The target is the mRNA interferase RelE/StbE from Pasteurellaceae, a member of a family of bacterial toxins that cut messenger RNA.

Target sequence: MTYSLVLSSTFTKMFKRIDIRQGERILAFLLDNIDGCEDPRAHGKQLKGELRDKWSYRIGDYRVLASIDDGVVTVTATEVDHRKQVYKRR

The site is mostly helical. It offers hydrophobic side chains (F11, F15, I20, L27, A28, L31) alongside charged ones (R21, E24, R25, D32), and takes in a strand, L5 to L7, and the loop residues I18 and D35.

Our binder is an antibody Fv. Its residues always carry the label HC (heavy chain) or LC (light chain), so unlabelled residues are the target's. Numbering runs sequentially along each chain and follows no antibody scheme.

Starting design: VH: EVQLVESGGGLVQPGGSLRLSCAASGFTVFYGSLHWVRQAPGKGLEWVGLIAPLRGIIIYDPKFQDRATISADNSKNTAYLQMNSLRAEDTAVYYCARLTSSPRPYWGQGTLVTVSS VL: DIQMTQSPSSLSASVGDRVTITCRASRDIDGDLNWYQQKPGKAPKVLIYYAGKLAEGVPSRFSGSGSGTDYTLTISSLQPEDFATYYCLQMWMLPATFGQGTKVEIK

The two are predicted to dock like this:
């Protein structure tokens, strides 16, 4: 049983702002490790608090947030951001 | 299993045009970036360009900018390279590939384009 | 554009030899360099990604190193199946560019 990757419209909007080089790394991770995988949780961390139904994947200085739906065997990437730049300047 | 299969090569007269196809299976072309790379007989590898459908980006090596068109059809999970104004020096094997900095890049087996002189 | 200069263009070696191939970039590429192996009539196959990381299924006799502008592929003990042409690729800046290749031949 393998999970399918889906990218949300919110993810896509945020992703388009990332430079091409880093974007290639992020997509490679998702396609190589998450799309078609048997255990999407092995590659990430469950978030805490209000976001405890979300999972986080780290690719360099970027973070991808996702929800995992075991019922339809789908991982939905919902957000991506640059952790270092966001926290350092804002 | 991921596969990339190029097709559409063949013999073309100078000044002609050709459209190459790259059919993907085992992953979705829309999410990935596909690169076109060529290799003339006995020569090295040369990057032609890429399409990143998710981003809406198409980028070419400047030497091909004015006569190459890269596109994708998401419903067919296929990317395309259209080459116009072909010359003898365009004779090459054309590959589509995922050229990511990752442990699992994928290359097609290539399709030969011969431009007769 | 970033130019990649590969050295040597060709070499002859015997089974068991240590082989070293270098790539120099015309500017800093921050380790965004892959090494590919290509045998006649075949598509290239990745050996090393991100300068020093070994791709899946690639034997440990292959290693990569380097930073900035200077990168090296090393084969610690050449095997019969390693006679091929090797290319480096930078993707730090587009257009992506390959080195001109290094042909490794049987002595």

Nothing here has been made or assayed: every structure and every effect on binding is computed. Each mutant is built on, and compared with, the best design so far, which we call the current lead.

## Mutant 1: HC position 52

Q: Which way does affinity move with HC A52I, in CDR-H2?

A: Upward, by prediction. The alanine makes no steady contact, whereas isoleucine just reaches I20 and E24. LC D32 also gains a salt bridge with R21, while LC L94 comes off I20. The larger hydrophobic side chain plausibly fills spare room, though the new bridge may contribute too. This mutant becomes the current lead.

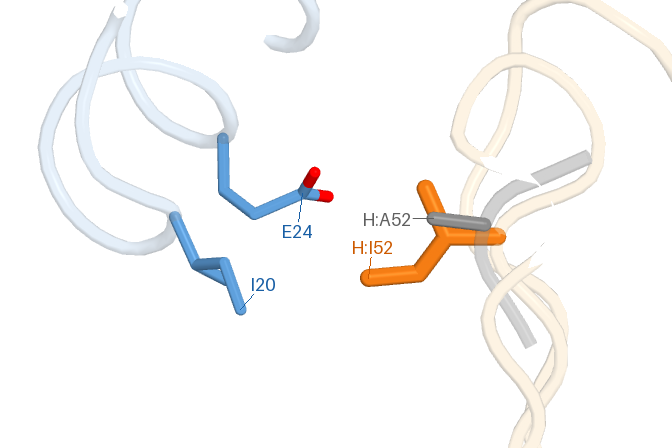
HC A52I beside I20 and E24, with the old side chain in gray, the new one in orange and target residues in blue. Only one of the repeated predictions is pictured each time, with dashes for its possible hydrogen bonds; some don't hold up in repeat predictions, and the text doesn't count them.

## Mutant 2: HC position 54

Q: How would you evaluate HC L54F, in CDR-H2?

A: Predicted affinity decreases. Leucine rests against L7, T12, F15 and L27; phenylalanine keeps these and adds F11. Next door, HC R55 loses its hold on I20 and gains a hydrogen bond to the K16 backbone. Perhaps the rigid ring fits this hydrophobic patch only by shifting the loop. We keep leucine.

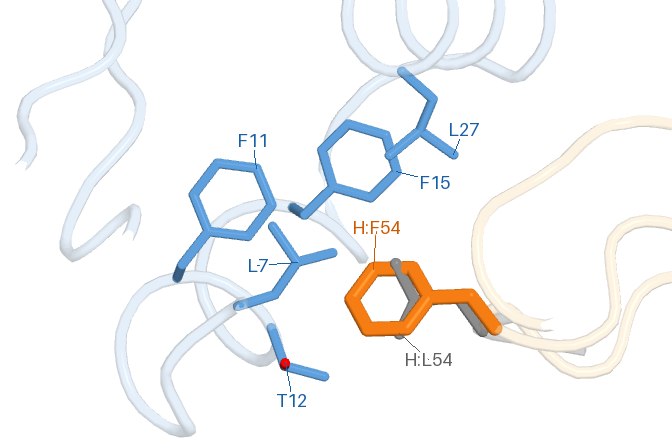
HC L54F among L7, F11, T12, F15 and L27.

## Mutant 3: HC position 55

Q: Could you say whether HC R55Y, in CDR-H2, is a favourable change?

A: It is predicted to be unfavourable. Arginine lies against F15 and I20 and hydrogen-bonds to the backbone of I18 and D19. Tyrosine preserves all that and also meets K16, I18 and G23, but the salt bridge from LC D32 to R21 disappears. That loss, or the loss of a flexible positive side chain near backbone carbonyls, may outweigh the extra packing. The current lead stands.

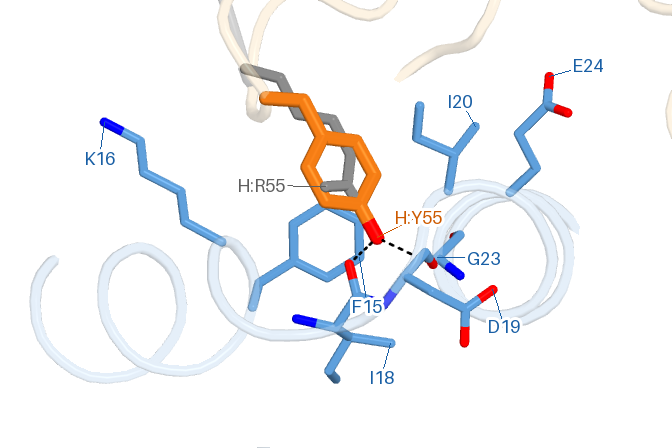
HC R55Y with F15, K16, I18, D19, I20 and G23 among the surrounding target residues.

## Mutant 4: HC position 33

Q: Does HC S33G, in CDR-H1, leave binding intact?

A: No, the model has it impairing binding. Serine hydrogen-bonds to E24, which glycine only grazes. HC Y31 also trades its contacts with V6 and the L7 backbone for one with L31, and HC R55 leaves I20. The hydroxyl probably helps satisfy the E24 carboxylate and steady the loop, so we keep it.

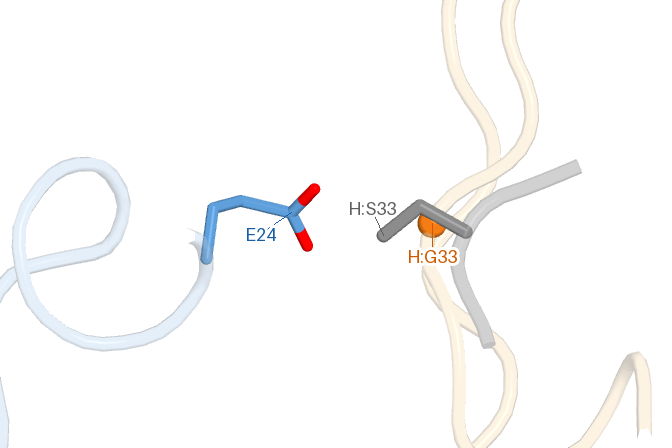
HC S33G next to E24.

## Mutant 5: HC position 28

Q: Would HC T28S, in CDR-H1, bind any differently from the current lead?

A: Essentially no differently, as computed. Threonine only brushes D35, and serine has no lasting contact. HC S33 now packs against E24 as well, to no evident benefit. A methyl group at the rim seems to matter little, and the change is not carried forward.

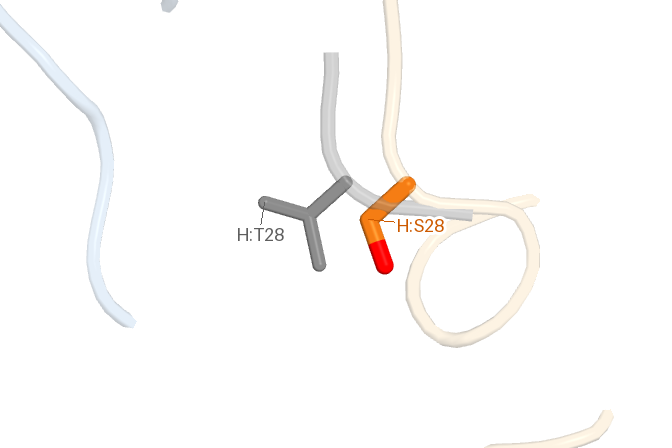
HC T28S, with no target residue close enough to be drawn.

## Mutant 6: HC positions 31 and 52

Q: Where does affinity go with HC Y31T/I52T, in CDR-H1 and CDR-H2?

A: Sharply downward, by prediction. In the current lead, HC Y31 lies along L5, V6 and L7 and hydrogen-bonds to the L7 backbone, while HC I52 lightly touches I20 and E24. The mutant yields no reliable pose, so we cannot describe new contacts. Threonine seems too short to replace tyrosine along the strand, but we cannot divide the blame between the changes. Both are dropped.

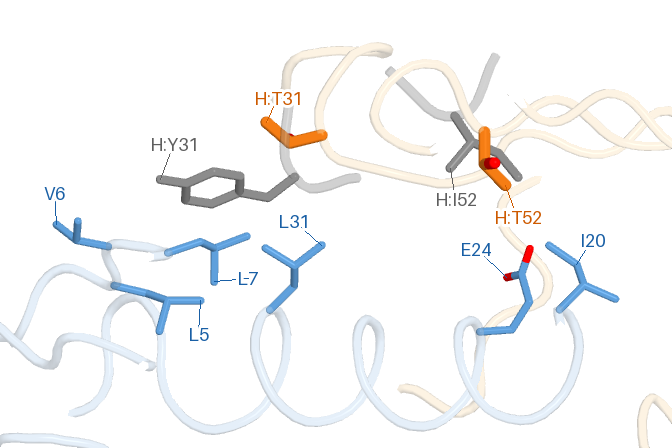
HC Y31T/I52T with L5, V6, L7, I20, E24 and L31.

## Mutant 7: HC position 32

Q: What effect does HC G32F, in CDR-H1, have on affinity?

A: Computed affinity decreases. Glycine barely reaches L31, and phenylalanine packs against it. However, neighbouring HC Y31 loses L5, V6 and its hydrogen bond to the L7 backbone. A ring this bulky apparently buys its own contact by displacing a more useful neighbour. We stay with the current lead.

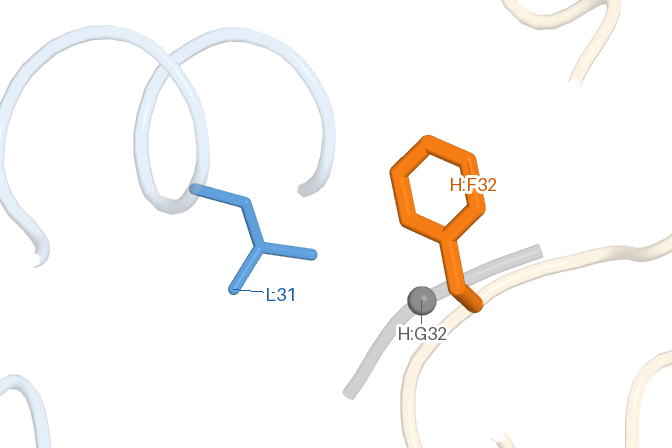
HC G32F beside L31.

## Mutant 8: HC positions 54 and 55

Q: Is HC L54Y/R55Y favourable for binding?

A: No, the prediction is unfavourable. HC Y54 retains leucine's partners and adds a hydrogen bond to T12. HC Y55 retains arginine's and adds G23. Yet HC Y31 again loses L5, V6 and the L7 backbone bond, suggesting that local gains come at the strand's expense. HC R55Y already fares worse alone, so the share owed to HC L54Y is unclear. Neither is kept.

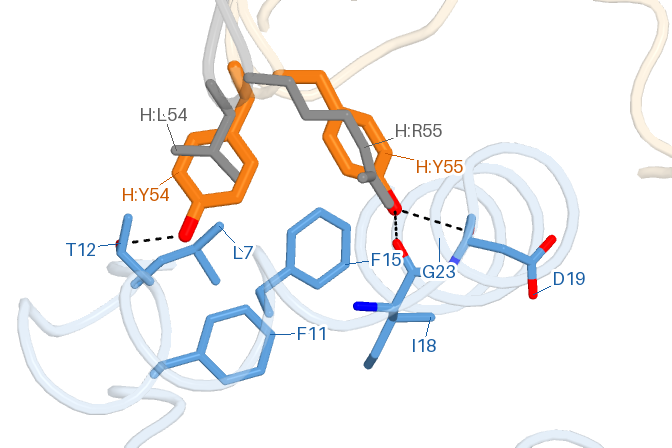
HC L54Y/R55Y with L7, F11, T12, F15, I18, D19 and G23.

## Mutant 9: HC position 54

Q: Does binding stay intact with HC L54W?

A: No, it is predicted to suffer badly. Where leucine sits against L7, T12, F15 and L27, tryptophan leaves the model unable to place the binder with confidence. Every aromatic mutant here does worse, which suggests a patch with room for leucine and little more. Leucine stays.

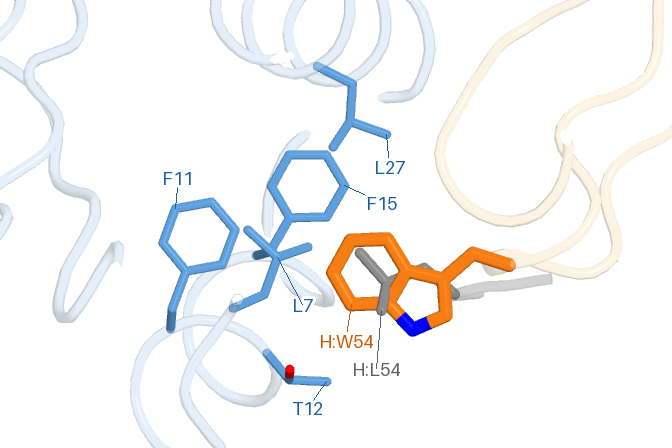
HC L54W with L7, F11, T12, F15 and L27.

## Mutant 10: HC position 55 and LC position 93

Q: Would HC R55K with LC M93S, in CDR-L3, bind differently from the current lead?

A: Yes, more strongly in the model. Lysine keeps arginine's contact with F15 and its bond to the I18 backbone, exchanges the D19 backbone for that of K16, and lets go of I20. LC L94 returns to I20 and HC S33 packs against E24, while HC L54 loses L27. LC position 93 has no steady contact before or after.

Lysine's compact charged tip may suit these backbone carbonyls, but the serine could act indirectly, so neither change gets sole credit. Both enter the current lead.

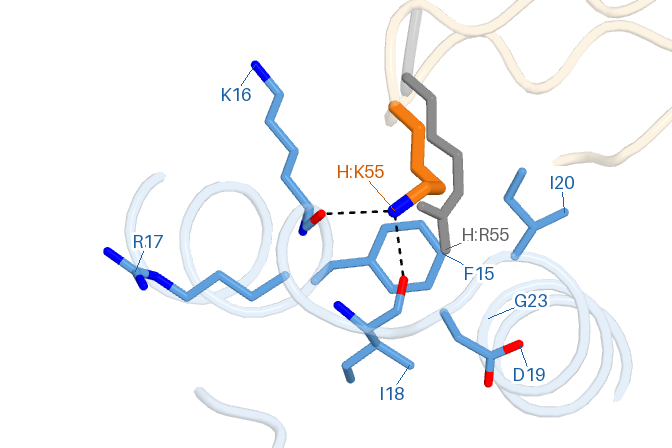
HC R55K beside the target stretch from F15 to I20, and G23.

## Mutant 11: HC position 101

Q: In which direction does HC S101A, in CDR-H3, move affinity?

A: Predicted affinity stays about where it is. Neither serine nor alanine steadily touches the target, and LC Y50 loses a hydrogen bond to R25 at no clear cost. Either small side chain seems acceptable, and we retain serine.

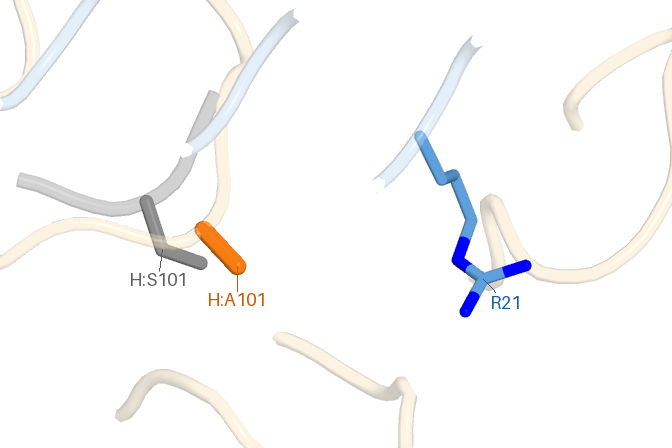
HC S101A near R21.

## Mutant 12: HC positions 27 and 106

Q: How do you assess HC F27G/Y106V, in CDR-H1 and CDR-H3?

A: Predicted affinity falls steeply. Beforehand, HC F27 packs against L31 and HC Y106 skims the target's D32; afterwards, no dependable pose emerges. Removing these rings may both uncover L31 and weaken the support for the loops, though we cannot tell which change matters more. We discard both.

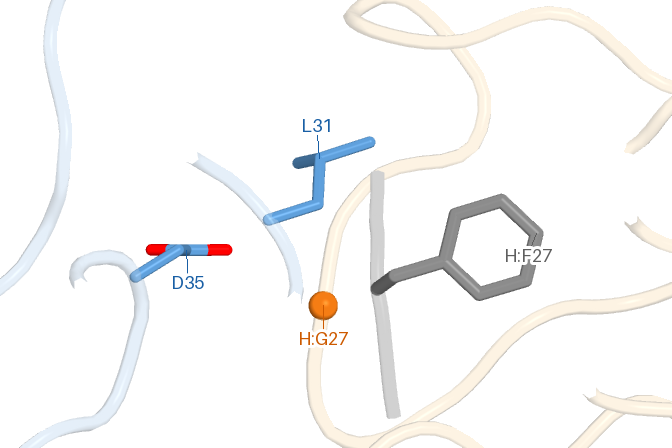
HC F27G with L31 and D35.

## Mutant 13: HC position 101

Q: Would you call HC S101Y favourable?

A: No, it is computed to be unfavourable. Serine has no steady partner, while tyrosine lies against R21, E24 and R25. No contact is lost elsewhere, so the contacts do not explain the decline. Possibly a large ring crowds these charged residues or shields them from water, as serine and alanine would not. The current lead is unchanged.

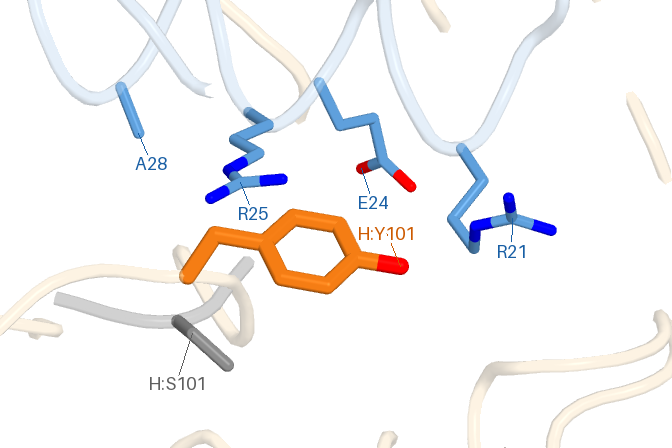
HC S101Y with R21, E24, R25 and A28.

## Mutant 14: HC position 32

Q: Does HC G32A preserve binding?

A: Yes, and it is predicted to improve it. Glycine and alanine both touch L27 and L31 only lightly. The gains appear in CDR-H3, where HC S101 now hydrogen-bonds to R21 and HC R104 to N33. A methyl group may restrain the CDR-H1 backbone without the crowding inferred for phenylalanine. This becomes the current lead.

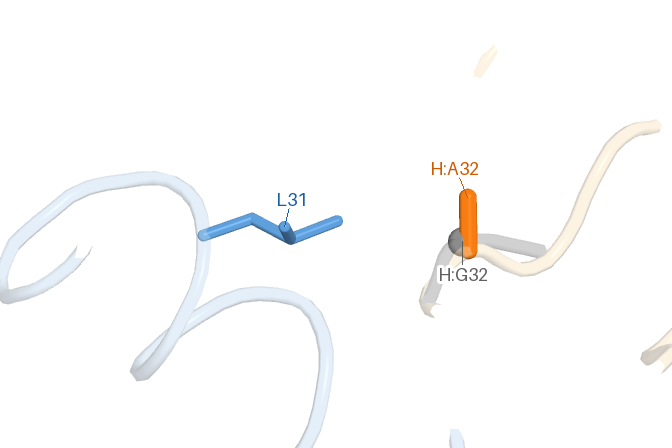
HC G32A beside L31.

## Mutant 15: LC position 92

Q: Would LC W92Y, in CDR-L3, bind any differently?

A: Not appreciably, by prediction. Although LC W92 packs against R21 in the starting design, it has no steady contact in the current lead, and neither does tyrosine. HC S102 gains a hydrogen bond to the target's D32, while HC I57 loses I20 and HC R104 loses N33. These shifts may roughly cancel, and tryptophan stays.

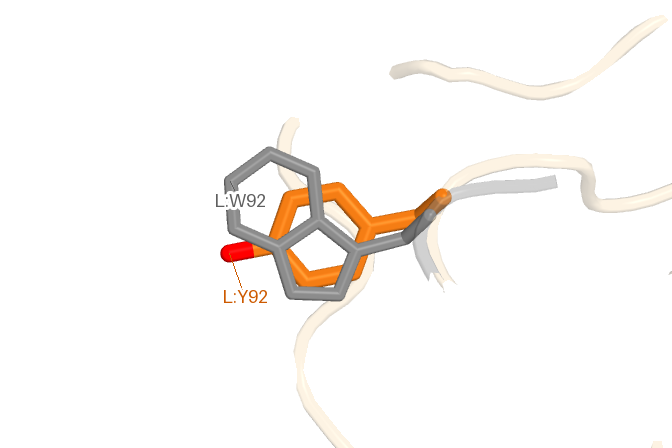
LC W92Y, with no target residue near enough to be drawn.

## What this target wants

The best design is mutant 14, carrying HC G32A/A52I/R55K and LC M93S. It is predicted to bind far better than the starting design, with a confidently modelled interface.

Final design: VH: EVQLVESGGGLVQPGGSLRLSCAASGFTVFYASLHWVRQAPGKGLEWVGLIIPLKGIIIYDPKFQDRATISADNSKNTAYLQMNSLRAEDTAVYYCARLTSSPRPYWGQGTLVTVSS VL: DIQMTQSPSSLSASVGDRVTITCRASRDIDGDLNWYQQKPGKAPKVLIYYAGKLAEGVPSRFSGSGSGTDYTLTISSLQPEDFATYYCLQMWSLPATFGQGTKVEIK

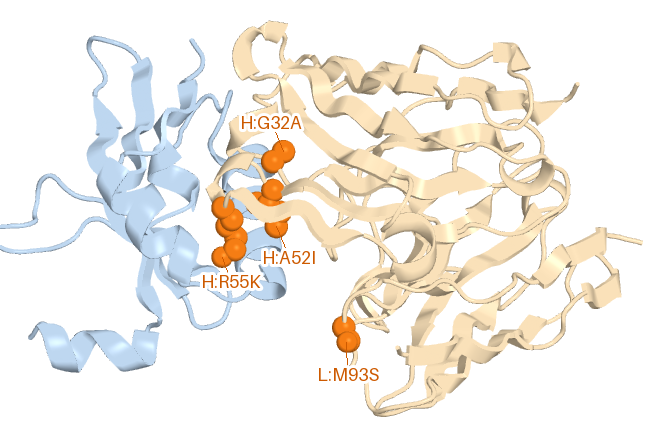
The whole final complex, with the target in pale blue, the binder in pale orange and the side chains that differ from the start as orange spheres.

On the hydrophobic surfaces, the predictions favour leucine at HC 54 against L7, F11, T12 and F15, and isoleucine at HC 52 beside E24. They also favour keeping HC Y31 along the L5 to L7 strand and HC F27 on L31, although each of these is changed only as part of a pair.

For the polar groups, they favour the HC S33 hydroxyl at E24 and a flexible positive side chain at HC 55, which as lysine reaches the K16 and I18 backbone. The modelled interface also pairs LC D32 with R21 and HC R98 with the target's D32, and has HC H35 bonding to E24, LC Y50 to R25 and HC R104 to N33. None of these binder residues is varied directly.

Small side chains are favoured at HC 32 (alanine) and HC 101 (serine or alanine), while HC 28 and LC 92 tolerate conservative changes. Above all, the predictions argue against aromatic rings at HC 32, 54, 55 and 101, and against disturbing HC Y31: at this site, a residue that touches more of the target often makes a design that fares worse.